Designing a minibinder against Hungatella HPr

A binder to a small, compact protein has to hold on to a surface where nonpolar side chains lie close to polar and charged ones. The chemical problem is to shield the former from water without leaving the latter short of partners. The target here is the phosphocarrier protein HPr from Hungatella, and the binder is a 94-residue helical minibinder. All structures and binding effects are computed, not measured.

Target sequence: MQMARTRLLEDLHARPAIRFSKICSGFQSEVKIITENGSVLDGKNFIELLGKYAKKGQEIIVISEGKDEREALQAAMAFLKGE

Starting binder sequence: GLAESVSEEEFRKALKEFAKKFHLSEEDQRAVLEAFRRVKRGEVDFERLQSSSIARNPGIFEFLRKYAGKPGVSPKQITAAVVILVLLVAVFSQ

Modelled complex:
């Protein structure tokens, strides 16, 4: 299991939420987001991200678990950091 | 197919309601509406988009199942929601 913390640079609206979920879906590992209020969201399910979307400036924790968990976390974090 | 059964007027109304609930910008709404128009003109294979979007996004099925179970939701509203979700994924997954 790998995890990292980051502060969001933008709201996870429809476009970033769908793009994030597509990136996460390219990996075998599970990817989860824990929001500032404690909600646990499936990073591969863009509808969960939209329904409980995290707002710009909020702290989130990204968790990856599986065979490619390091690569999955690196890709997820790169997207969230605007890289 | 499902897209043929939804008029542009019905789609616009459903898209406005969806945009309020899921915070779609006006720019994003215009992109989805243009994708709908391209489907209606025969420029886009909606059946192919529907198959790939649903297969890659199991949350779409869960959402639609819960939405269809709500009182007052018509088959037309369900159809429009399917078309919106499929097109949303198609437009924004690039």
């Amino acid at each position: 299991m790998q995890m990292a913390r980051t502060r969001l640079l933008e709201d996870l609206h429809a476009r970033p939420a769908i793009r994030f979920s597509k990136i996460c879906s390219g990996f075998q590992s599970e990817v989860k987001i824990i929001t500032e209020n404690g909600s646990v969201l499936d990073g591969k399910n863009f509808i969960e991200l939209l329904g409980k979307y995290a707002k710009k400036g909020q702290e989130i924790i990204v968790i990856s678990e599986g065979k490619d968990e390091r690569e999955a976390l690196q890709a997820a974090m790169a997207f969230l950091k605007g890289e | 197919g499902l897209a043929e059964s939804v008029s542009e007027e019905e789609f616009r109304k459903a898209l406005k309601e969806f945009a309020k609930k899921f915070h779609l910008s006006e720019e994003d709404q215009r992109a989805v509406l243009e994708a709908f128009r391209r489907v209606k003109r025969g420029e886009v294979d909606f059946e192919r988009l529907q198959s790939s979007s649903i297969a890659r996004n199991p949350g779409i099925f869960e959402f639609l199942r819960k939405y269809a179970g709500k009182p007052g939701v018509s088959p037309k509203q369900i159809t429009a929601a399917v078309v919106i979700l499929v097109l949303l994924v198609a437009v924004f997954s690039q």

The starting binder, whose position on the target cannot be modelled reliably, is the first lead. Each design is made from the current lead and compared with it.

The first design examines V89A, in the binder's fifth helix. Predicted binding is essentially unaffected. Alanine trims a branched side chain to a methyl group, but neither version has a dependable placement on the target, so there are no contacts to interpret. The starting binder remains the lead.

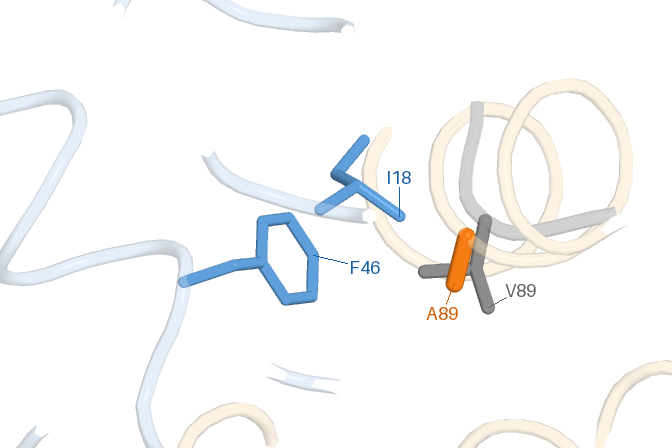
V89A near target I18 and F46, with the old side chain in gray, the new one in orange and target residues in blue. Dashes in these pictures mark polar contacts in a single prediction; the text goes by what most predictions agree on, which may be fewer bonds.

The L88D variant, altered in the same helix, is modelled as a weaker binder and is set aside. Its placement is still uncertain. A carboxylate in place of leucine could destabilize the helix or its packing, although no contact evidence settles this.

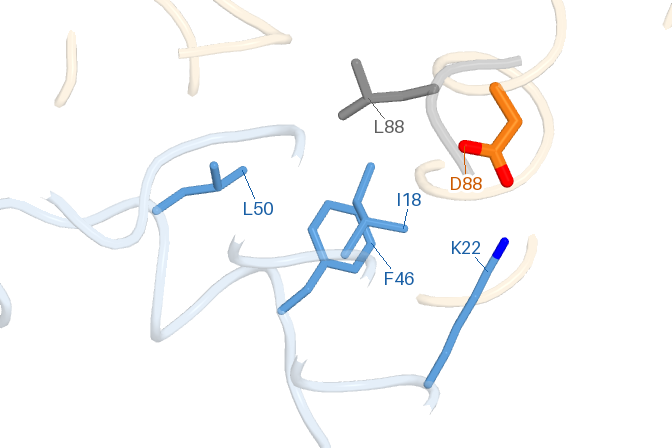
L88D with target I18, K22, F46 and L50.

Relative to the current lead, F22N in the first helix weakens the predicted association. An aromatic ring gives way to a small polar amide, possibly at a cost to nonpolar packing. The binding mode again stays unresolved, and the lead is unchanged.

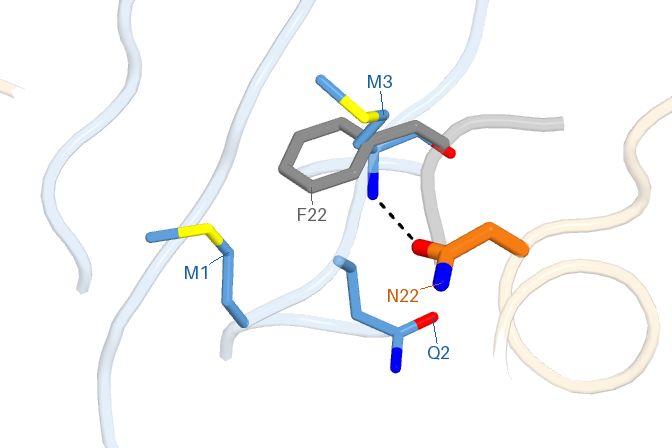
F22N with target M1, Q2 and M3, the old binder overlaid on the new pose.

G59S, in the fourth helix, is expected to strengthen binding. The binder now takes up a credible position, with its S59 resting against N45 in a target loop. Serine adds a small contact surface and is less flexible than glycine, and either property may help settle the complex. This design becomes the current lead.

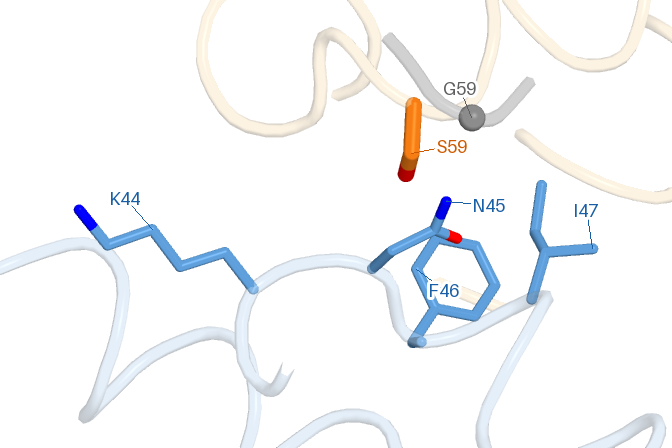
G59S with target K44, N45, F46 and I47.

With H23Q, in the loop after the first helix, the modelled binder loses a great deal of affinity. Its H23 hydrogen-bonds to the backbone of target L50 and lies against Y53, whereas the glutamine variant can no longer be placed reliably. Glutamine can also donate a hydrogen bond, so the shape of the imidazole ring probably matters as well. Histidine stays.

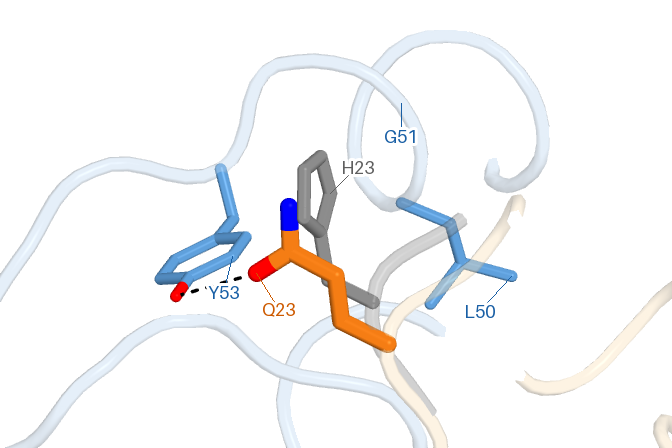
H23Q with target L50, G51 and Y53.

Introduced into the loop before the fourth helix, N57F greatly improves predicted binding. Asparagine meets only target F46, while phenylalanine also reaches I18, S21 and K22, and the neighboring binder residue R56 comes to lie against K22. The ring plausibly covers a nonpolar patch, including the hydrocarbon stem of the lysine, that the amide leaves open. The current lead is now G59S/N57F.

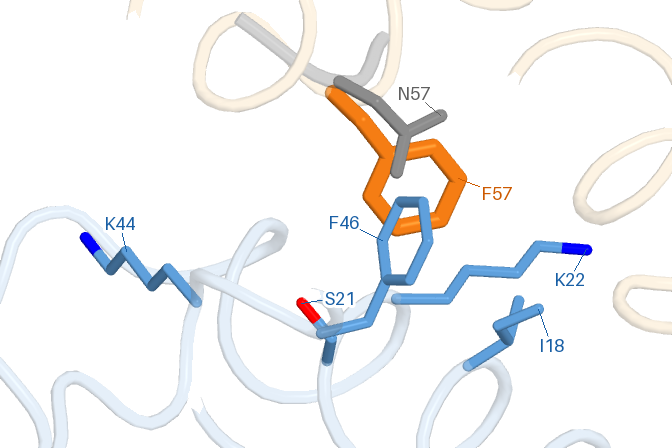
N57F with target I18, S21, K22, K44 and F46.

The next design examines F92W, in the fifth helix. Computed binding is diminished. Tryptophan keeps the phenylalanine's contacts with target A14, R15 and I18 and adds L50. Elsewhere, binder F22 gains a backbone hydrogen bond to target H13, binder D28 forms a salt bridge with R15, and binder V89 meets I18. However, binder H23 loses its hydrogen bond to the L50 backbone. The larger ring may shift the interface enough to break a bond worth more than these additions, and it is not kept.

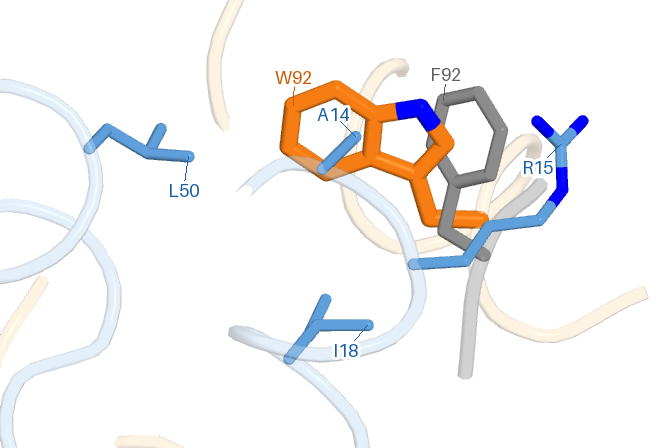
F92W with target A14, R15, I18 and L50.

The L24V variant, altered in the loop beside binder H23, is modelled as a much weaker binder. Leucine only grazes target A14 and L50, and valine makes no persistent contact. So small a loss hardly explains the result. Valine's branching close to the backbone may disturb the loop that presents the histidine. The lead keeps leucine.

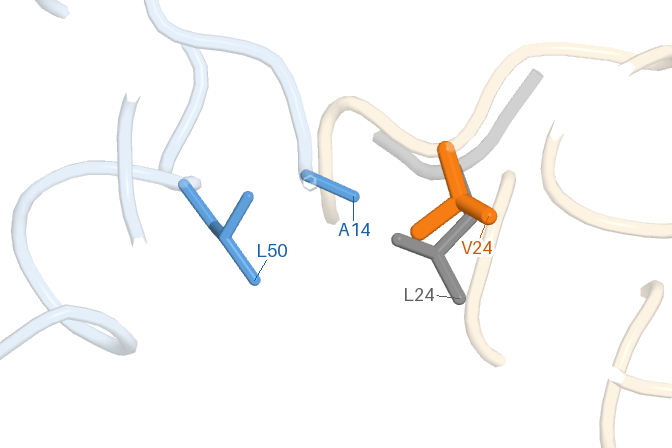
L24V with target A14 and L50.

Relative to the current lead, F22V/D28W sharply weakens the predicted association. In the lead, binder F22 covers target I47, L50 and G51, and D28 in the second helix brushes H13 and A14. The double variant has no dependable binding mode. Lost coverage at 22 or added bulk at 28 could be responsible, and neither replacement is carried forward.

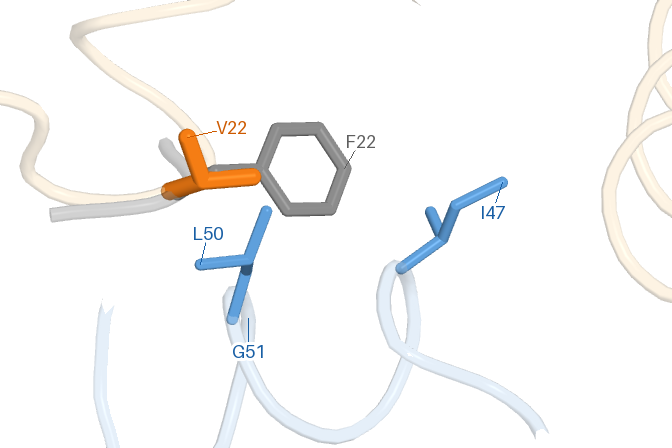
F22V, from the F22V/D28W design, with target I47, L50 and G51.

F22L/A31E is expected to strengthen binding. Binder L22 keeps the contact with target L50 but gives up I47 and G51. In the second helix, where alanine has no lasting contact with the target, E31 forms a salt bridge with R15. Pairing that exposed positive charge is an appealing explanation, but the two replacements are not tested separately, so neither can take the credit. Both join the current lead.

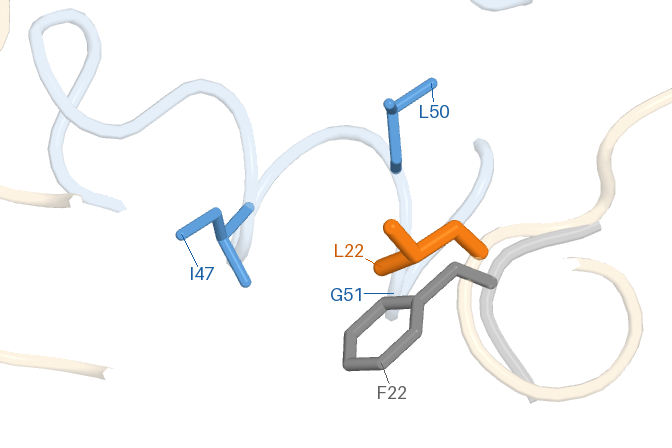
F22L, from the F22L/A31E design, with target I47, L50 and G51.

With F57N/Q94E, the modelled binder loses much of its affinity. In this lead, F57 contacts target S21, K22 and F46, and asparagine retains only F46. At the binder's C-terminus, glutamine lightly touches R15 and R19, while glutamate gains a backbone hydrogen bond to R19. Binder S93 loses its backbone hydrogen bond to K22. The earlier N57F result points to the missing ring as a likely cause, though Q94E may contribute. The pair is dropped.

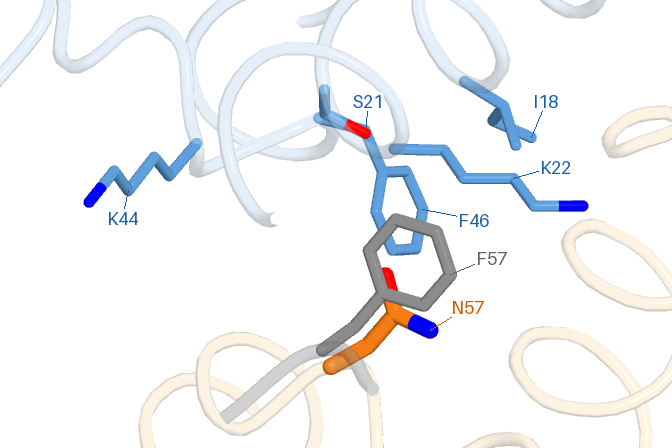
F57N, from the F57N/Q94E design, with target I18, S21, K22, K44 and F46.

When introduced into the lead, F57D severely impairs predicted binding. Aspartate keeps only target F46 and forms no salt bridge with the nearby K22, and binder S93 again loses its bond to that lysine. Binder S59 picks up F46 and I47, and the close approach of like charges between binder R56 and target K22 disappears, but these changes do not compensate. The patch seems to need nonpolar cover more than a countercharge, so phenylalanine stays.

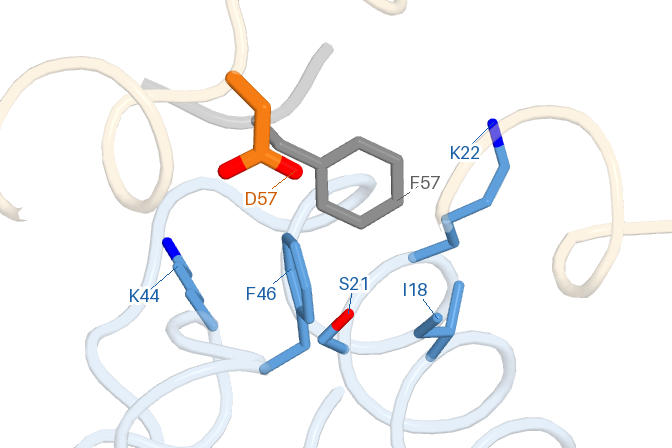
F57D with target I18, S21, K22, K44 and F46.

Another design examines H23F. Computed binding is greatly diminished. Phenylalanine still meets target G51, but it loses Y53 and cannot donate the hydrogen bond to the L50 backbone. A new contact between binder L88 and target I18 does not make up for this. Taken with H23Q, the result suggests that the position needs a ring and a polar group together. The lead is unchanged.

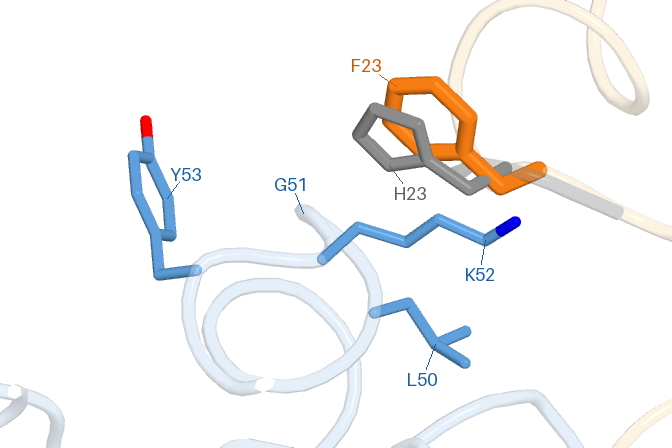
H23F with target L50, G51, K52 and Y53.

The F57L variant is modelled as a weaker binder, though the drop is smaller than with aspartate. Leucine touches the same target residues, S21, K22 and F46, so the contacts alone do not explain the difference. A broad, flat ring may simply fit this surface more closely than a branched chain, and the lead retains it.

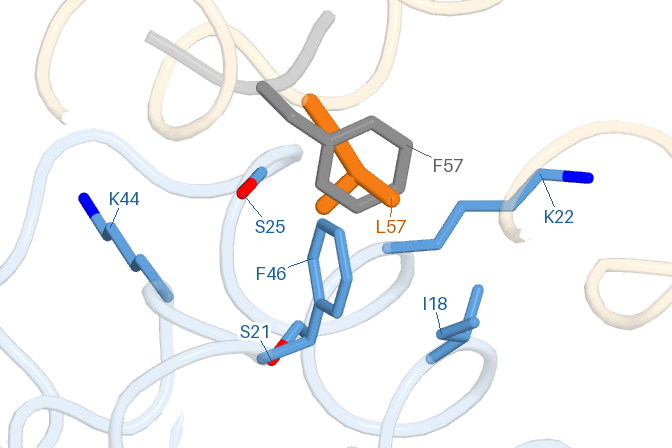
F57L with target I18, S21, K22, S25, K44 and F46.

Relative to the current lead, L85Q in the fifth helix greatly weakens the predicted association. Glutamine still lies against target F46 and I47, as leucine does, but it brings an amide to a surface whose side chains offer no hydrogen-bond partner. Binder F57 gains I18, while binder H23 loses G51 and binder F63 loses I47. The cost of burying a polar group, along with looser packing nearby, probably accounts for the loss. Leucine is kept.

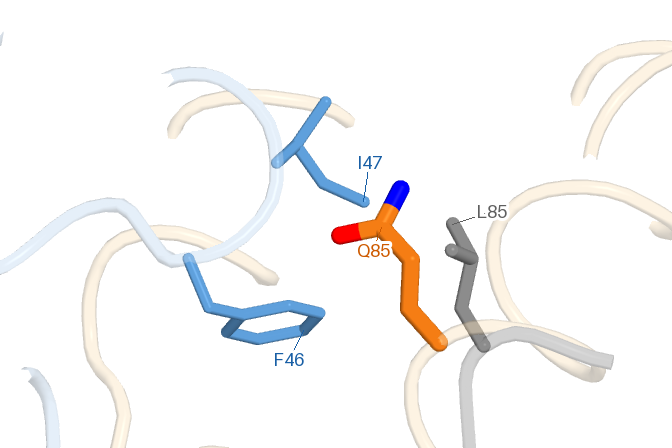
L85Q with target F46 and I47.

L85R is expected to weaken binding severely. Arginine only skims target F46 and I47, and binder H23 again loses G51. As with glutamine, the likely difficulty is a side chain that prefers water facing a hydrophobic surface. The current lead stands.

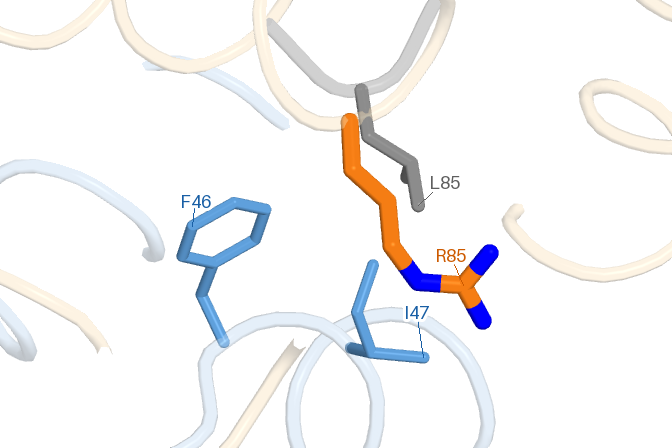
L85R with target F46 and I47.

The best design overall carries F22L/A31E/N57F/G59S. It is predicted to bind far better than the starting binder, and its interface is modelled with confidence.

Final binder sequence: GLAESVSEEEFRKALKEFAKKLHLSEEDQREVLEAFRRVKRGEVDFERLQSSSIARFPSIFEFLRKYAGKPGVSPKQITAAVVILVLLVAVFSQ

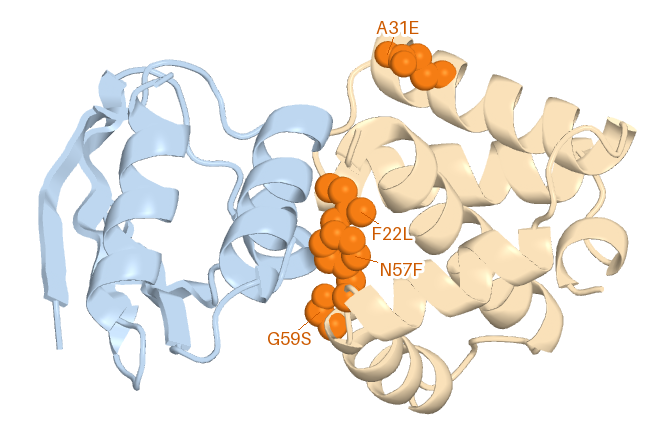
The final complex, with the target in pale blue, the binder in pale orange and side chains that differ from the start as orange spheres.

The predictions favor a binder that covers target F46 and I47 with nonpolar side chains, supplied here by L85 together with I60, F63 and V89. They favor phenylalanine at binder 57, spanning target S21, K22 and F46, and histidine at 23, bonded to the L50 backbone and lying against G51 and Y53. Leucine is preferred to valine at binder 24, serine to glycine at 59 beside target N45, and phenylalanine to tryptophan at 92 against A14, R15 and I18. Leucine at 22 on target L50 and glutamate at 31 facing R15 are supported only as a pair.

The models argue against polar or charged side chains at binder 57 and 85, and against changes that cost H23 its hydrogen bond. Extra contacts elsewhere do not appear to repay the loss of that bond or of the nonpolar cover around target F46.